Mutating a nanobody against 5-carboxymethyl-2-hydroxymuconate isomerase

The target is 5-carboxymethyl-2-hydroxymuconate isomerase from unclassified Armatimonadota.

Target sequence: MPHIILETTSDVVENQDIVDILEVLVAKLSSFESISPASIKAYHSLRHTWQIGEGGPHGFIHCEVAILSGRPEKLVQTITDGMYQALIQAFERSHQSGEAGITLELRQMEKATYRK

Starting nanobody, numbered sequentially: EVQLLESGGGLVQPGGSLRLSCAASGRTFNIKAMGWFRQAPGKGREFVATIRLSGGNTYYGDSVKGRFTISRDNSKNTAYLQMNSLRAEDTAVYYCAARVVIRSDPSSLNLYLYWGQGTQVTVSS

Co-folded model of the target and the binder:
């Protein structure tokens, strides 16, 4: 069961579009043939209190995409790259300004310990 | 994946017309609208037009209203941009784009998920 977990600091200008951004990310993940669209769950966590290390941007945008393991590594890389590109496009103003750091991690869930 | 393929660009004299096409292929079932942006050298991407695939509602950028018409053929997953009364300032690379949401401002660049490679339109004497 894929999860899209989107975390943003409250200063991120695109937060006003967050419902639509979640729908865009779901649509992007759905576009990969090995993903069942009906199984995707996506949610947003807003951070009201945060701290950035010295010299970093003022805020952050982090997305975790969790999918079951078992896909070829090249396909996993393709999904990761595609989701990251969709993320930076959805947060284009933050990307262009550099005011928030934008990161994504694809996490592969272990089939042996996953229950649904 | 979804791929968008533009065609129909070229060189035209001022006052002339061109028709752009954008064919969508792949897993297109979640596309809700198709449209066009353009980028002149040294400038950012400018909203041109969009059309909802269901219902056919259209939106136009102020600089092209009354001169450009967007349409679609859902049976071919294709959008068309008819550009009339072309001017030198219409010279740009025209990008087809597709979005999967329709609630927000149709000109919001960040909500177009899929993009074509672009087609050059040059309006010159």
């Amino acid at each position: 069961m894929p999860h899209i977990i989107l975390e943003t600091t409250s200063d991120v200008v695109e937060n006003q579009d967050i419902v639509d951004i979640l729908e865009v990310l779901v649509a992007k993940l759905s576009s990969f043939e090995s993903i069942s669209p009906a199984s995707i769950k996506a949610y947003h966590s807003l951070r009201h209190t945060w701290q950035i290390g010295e010299g970093g941007p003022h805020g952050f945008i982090h997305c975790e995409v969790a999918i079951l393991s078992g896909r070829p590594e090249k396909l996993v890389q393709t999904i990761t790259d595609g989701m990251y590109q969709a993320l930076i496009q959805a947060f284009e103003r933050s990307h262009q300004s550099g005011e928030a750091g934008i990161t994504l991690e694809l996490r592969q869930m272990e089939k042996a310990t996953y229950r649904k | 994946e979804v791929q968008l393929l533009e065609s129909g660009g070229g060189l035209v004299q001022p006052g002339g017309s061109l028709r752009l096409s954008c064919a969508a292929s792949g897993r297109t079932f979640n596309i809700k609208a198709m449209g066009w942006f353009r980028q002149a050298p040294g400038k950012g991407r400018e909203f041109v037009a969009t059309i909802r695939l269901s219902g056919g509602n259209t939106y136009y950028g102020d600089s092209v209203k009354g001169r450009f018409t967007i349409s679609r053929d859902n049976s071919k997953n294709t959008a068309y941009l008819q550009m009339n009364s072309l001017r030198a300032e219409d010279t740009a690379v025209y990008y087809c784009a597709a979005r999967v949401v329709i609630r927000s401002d149709p000109s919001s660049l960040n909500l177009y998920l899929y993009w074509g490679q672009g087609t050059q339109v040059t309006v010159s004497s």

All structures and binding effects described here are predictions, not measurements.

The binder with N30Y+L109N+Y114V is predicted to underperform its parent, the starting design. In the parent, CDR3 residue Leu109 lies against the target's Glu92 and makes a backbone hydrogen bond to Gln89, while binder Asn30 and Tyr114 only graze the region around target Ala27. The variant has no reliable pose, so the loss cannot be traced to one mutation.

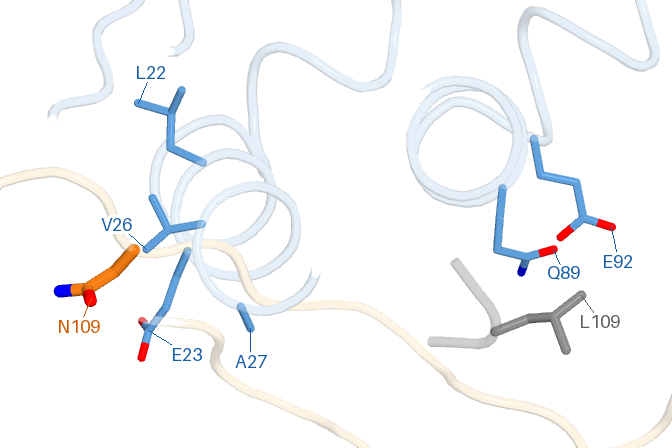
L109N, laid onto the parent's pose near target Gln89 and Glu92, with the old side chain gray, the new one orange and target residues blue. Dashes in these pictures mark polar contacts in a single prediction; only those that persist from model to model count as bonds in the text.

Where V101K+N110V+L113I is made, predicted affinity slips. Binder Val101 rests on target Asp20 and Glu23, Asn110 hydrogen-bonds to the backbone of target Ala90, and Leu113 covers target Val24, Ala27 and Lys28. Valine cannot form that side-chain bond, and isoleucine branches closer to the backbone than leucine, but without a dependable pose these remain guesses at the cause.

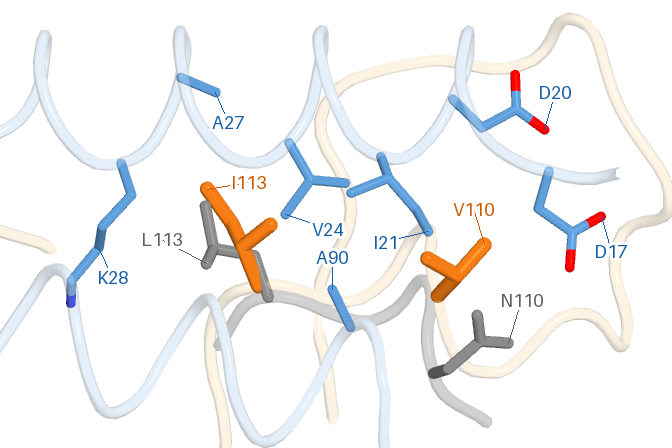
N110V+L113I, with target Val24, Ala27, Lys28 and Ala90.

V101G+S108L brings a predicted affinity gain, and this variant becomes the parent. Gly101 now only brushes target Asp20 and Glu23, and Leu108 grazes target Asp17. The larger changes lie elsewhere. Binder Arg103 gives up its salt bridges to Asp20 and Glu23, while binder Arg99 pairs with Asp20 and Lys32 with Glu23. Binder Val100 gains contact with Glu23, and Leu109 loses its backbone bond. Glycine may let the loop resettle against this acidic helix, although the two mutations are not tested apart.

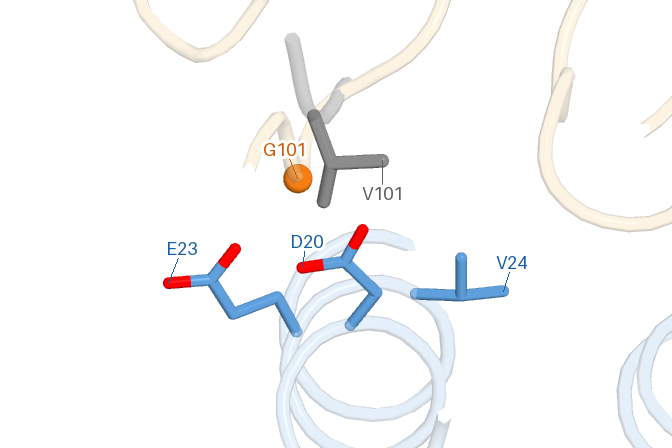
V101G, beside target Asp20, Glu23 and Val24.

Following N110G, the target is expected to be bound better than by the parent, so this mutation is carried forward too. The binder loses its hydrogen bond to the backbone of target Ala90, and the neighboring Leu111 trades contact with target Asp17 for Ile21. Leucine against isoleucine is a good hydrophobic match, which may be worth more than the lost bond.

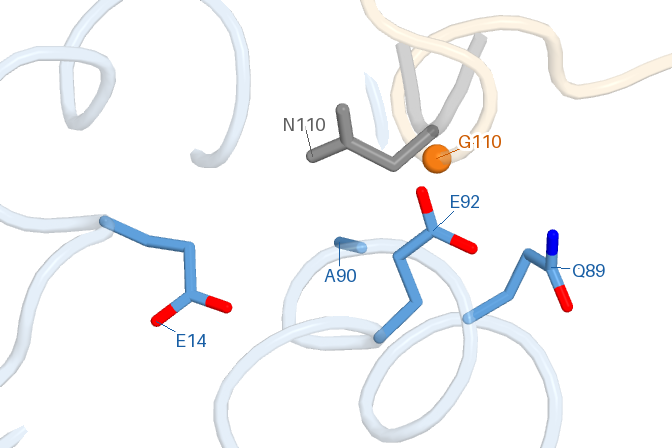
N110G, near target Gln89, Ala90 and Glu92.

The modelled consequence of G101R+S104R+G110Q is greatly weakened binding, with no trustworthy pose. In the parent, binder Ser104 sits against target Asp17 and Asp20, hydrogen-bonding to the first and, through a backbone bond, to the second. Arginine suits these acids in charge but may be too long here, and both new glycines are replaced as well.

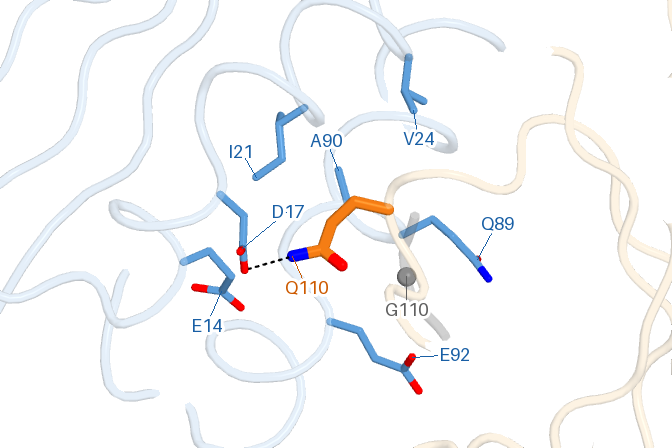
G110Q, with target Gln89, Ala90 and Glu92.

The binder with G101V+S104D is predicted to fall far short of the parent. Its pose is uncertain, but Asp104 would put a negative charge where serine touches target Asp17 and Asp20, making repulsion plausible. Restoring valine at binder position 101 may add to the cost.

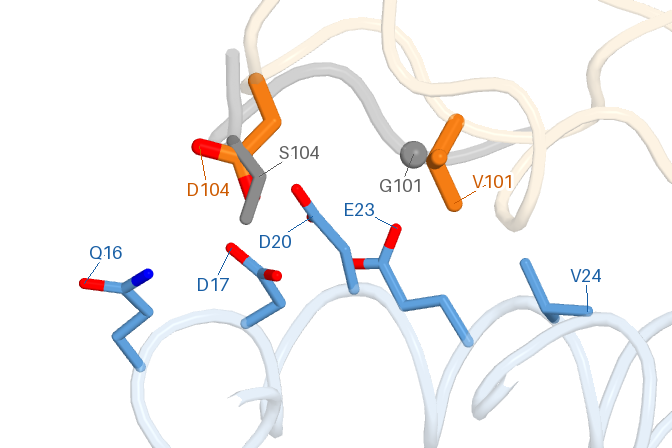
G101V+S104D, near target Asp17, Asp20 and Glu23.

Where V100Y+G110L is made, computed affinity drops sharply and no clear pose emerges. Binder Val100 fits against target Glu23, Val24 and Ala27, a spot that may be too tight for a tyrosine ring. Leucine also adds bulk where Gly110 skims target Ala90, so either mutation could be responsible.

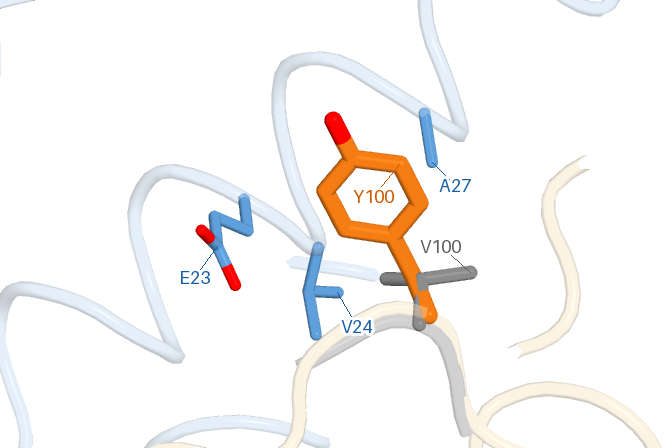
V100Y, laid onto the parent's pose beside target Glu23, Val24 and Ala27.

R103M+S104R+L113V brings a large predicted affinity loss, again without a reliable pose. In this parent, binder Arg103 lies on target Val19, makes a backbone bond to Asp20 and once more forms a salt bridge with Glu23. Methionine cannot keep that charge pair. Arg104 may crowd the serine's site, and Val113 has less reach toward target Ala27 and Lys28 than leucine.

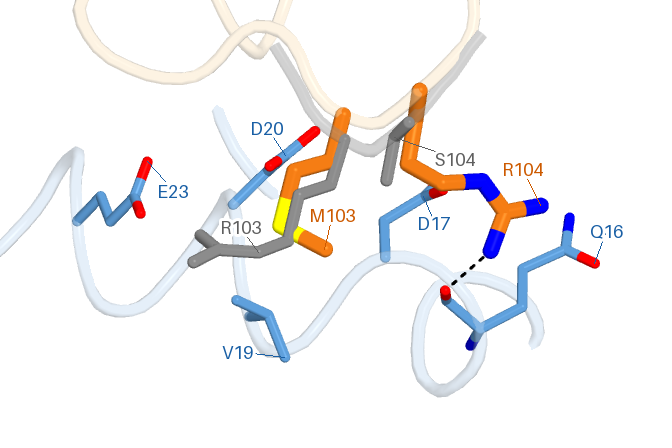
R103M+S104R, with target Asp17, Val19, Asp20 and Glu23.

Following G101V+L108S+L109E, the target is expected to be bound worse than by the parent. Val101 contacts target Asp20, Glu23 and Val24, yet the salt bridge from binder Arg99 to Asp20 and the contact of binder Val100 with Glu23 disappear. Both first appeared alongside Gly101, which supports the idea that glycine makes room for them. Ser108 merely grazes target Asp17, while Glu109 places a negative charge next to target Glu92, probably a further penalty.

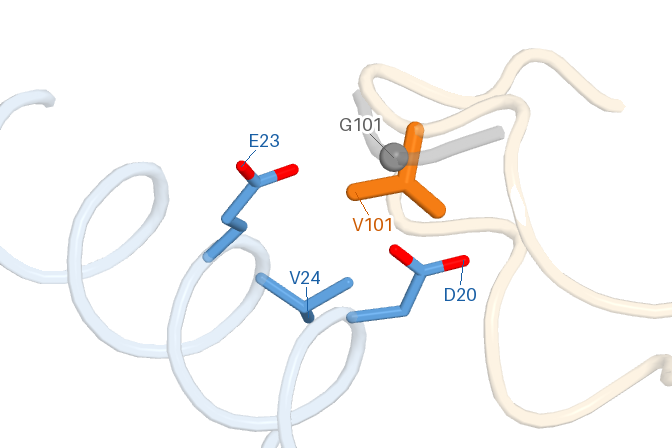
G101V, beside target Asp20, Glu23 and Val24.

The predicted consequence of G101D+S104Y+G110N is much weaker binding. No pose is dependable enough to show why. Asp101 would face the like charges of target Asp20 and Glu23, Tyr104 would put a large ring in the serine's place, and Asn110 undoes an earlier gain.

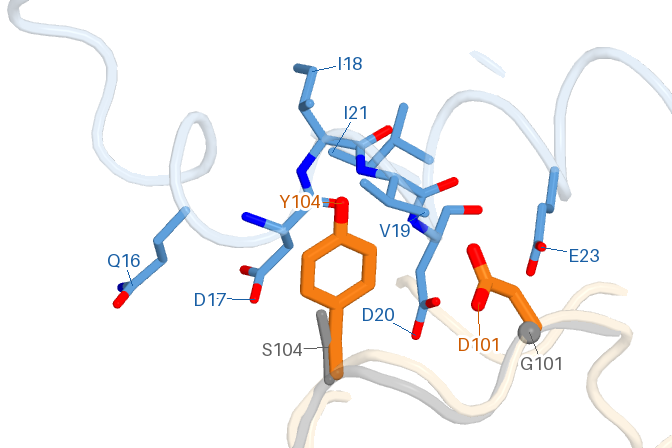
G101D+S104Y, laid onto the parent's pose near target Asp17, Asp20 and Glu23.

The binder with S104A is predicted to bind less well than the parent. Alanine keeps the packing against target Asp17 and Asp20 and the backbone bond to Asp20, but loses the hydrogen bond to Asp17. Because only a hydroxyl is removed, this is good evidence that the serine contributes more than small size.

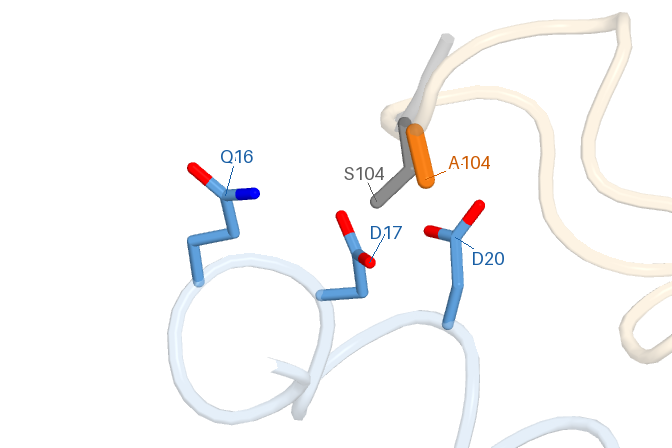
S104A, with target Gln16, Asp17 and Asp20.

Where G110Y is made, modelled affinity declines. Tyrosine packs against target Ala90, Glu92 and Arg93, where glycine makes only light contact, so the new contacts do not explain the loss. As with N110G, glycine comes out ahead, perhaps because it allows a backbone shape that other residues resist.

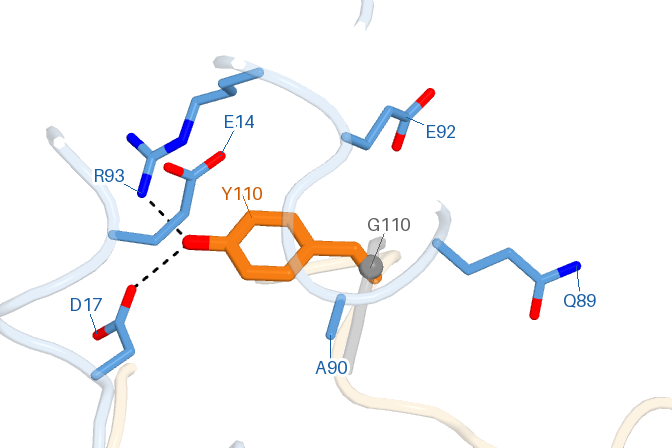
G110Y, near target Ala90, Glu92 and Arg93.

S104G+L108F brings a steep predicted affinity loss and leaves the pose unresolved. Gly104 lacks the hydroxyl that bonds to target Asp17 and may loosen the loop. Phe108 adds a ring where leucine just reaches target Asp17 and Arg93. Their shares of the loss cannot be separated.

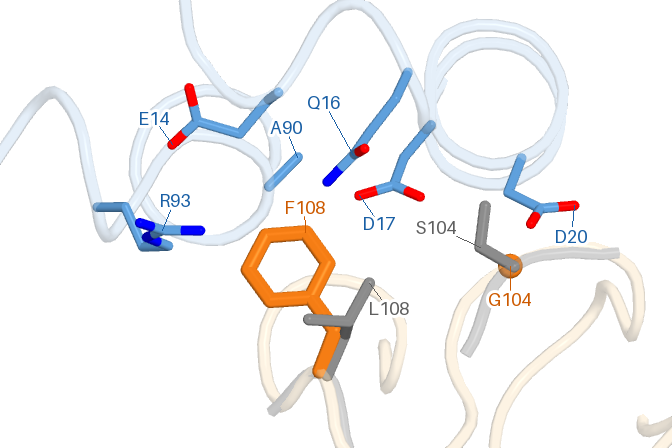
S104G+L108F, with target Asp17, Asp20 and Arg93.

Following L108N+L109P, the target is expected to be bound far worse than by the parent. Asn108 gains a hydrogen bond to target Asp17, and binder framework residue Arg45 gains a salt bridge with target Glu92, while binder Arg27 loses its bond to the backbone of target Ser30. Pro109, like the leucine, hardly meets the target. These contacts do not account for so large a drop, though proline may strain the loop.

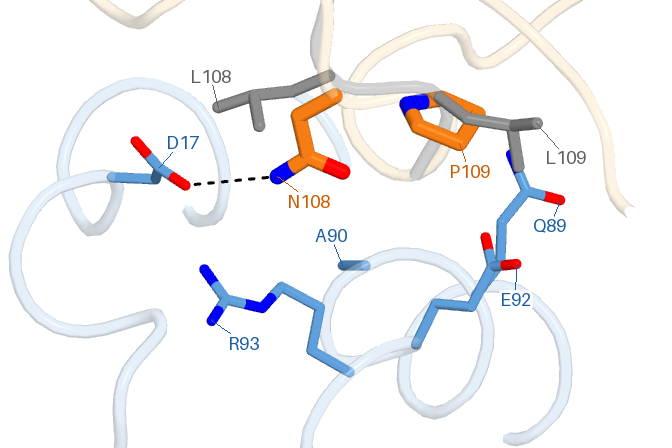
L108N+L109P, near target Asp17, Gln89 and Glu92.

The predicted consequence of N30S+G55D+L109K is strengthened binding, and all three mutations are kept. Binder positions 30 in CDR1 and 55 in CDR2 make no steady target contact before or after. Lys109, however, turns a glancing contact into packing and a salt bridge with target Glu92. It is the likeliest source of the gain, consistent with the poorer result of the Glu109 variant, though it is never tested alone.

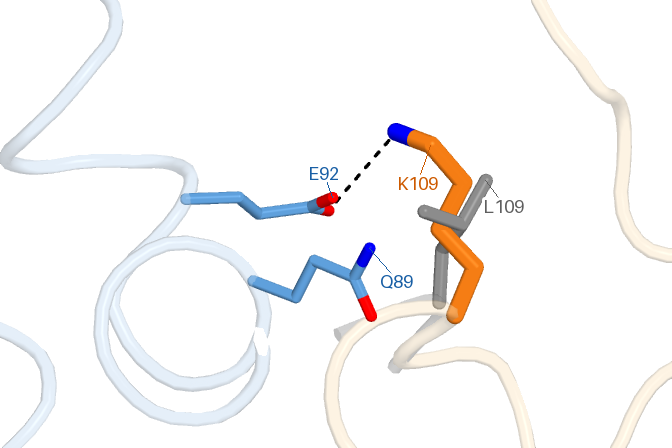
L109K, with target Gln89 and Glu92.

This last variant is the best overall. It carries N30S+G55D+V101G+S108L+L109K+N110G, has a confidently modelled interface and is predicted to bind far better than the starting design.

Final sequence: EVQLLESGGGLVQPGGSLRLSCAASGRTFSIKAMGWFRQAPGKGREFVATIRLSDGNTYYGDSVKGRFTISRDNSKNTAYLQMNSLRAEDTAVYYCAARVGIRSDPSLKGLYLYWGQGTQVTVSS

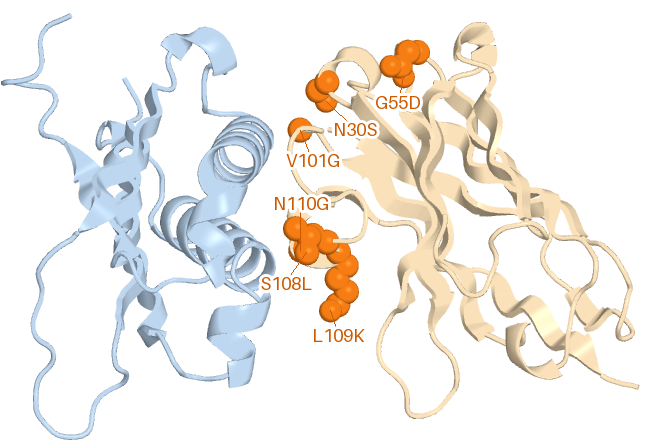
The final complex, with the target pale blue, the binder pale orange and side chains that differ from the start as orange spheres.

The predictions favor a binder whose CDR3 meets the target's acidic helical surface with well-placed positive charges and hydrogen-bond donors. Binder Arg99 pairs with target Asp20, and Lys109 with target Glu92. The small, polar Ser104 bonds to target Asp17 and Asp20, and every variant that replaces it fares worse. Binder Arg103 adds packing on target Val19 and a backbone bond to Asp20, while Arg27 in CDR1 bonds to the backbone of target Ser30.

Medium-sized aliphatic side chains supply the remaining packing: binder Val100 on target Glu23, Val24 and Ala27, Leu111 on target Asp20 and Ile21, and Leu113 on target Ala27 and Lys28. Glycine is favored at binder position 110 and probably at 101, apparently because it lets neighboring residues settle into place.

The predictions argue against a bulky residue at binder position 110 and against losing the hydroxyl at 104. Less firmly, since these mutations come only in combinations, they disfavor acidic residues at 101, 104 and 109, large side chains at 100, 101 and 104, and proline at 109.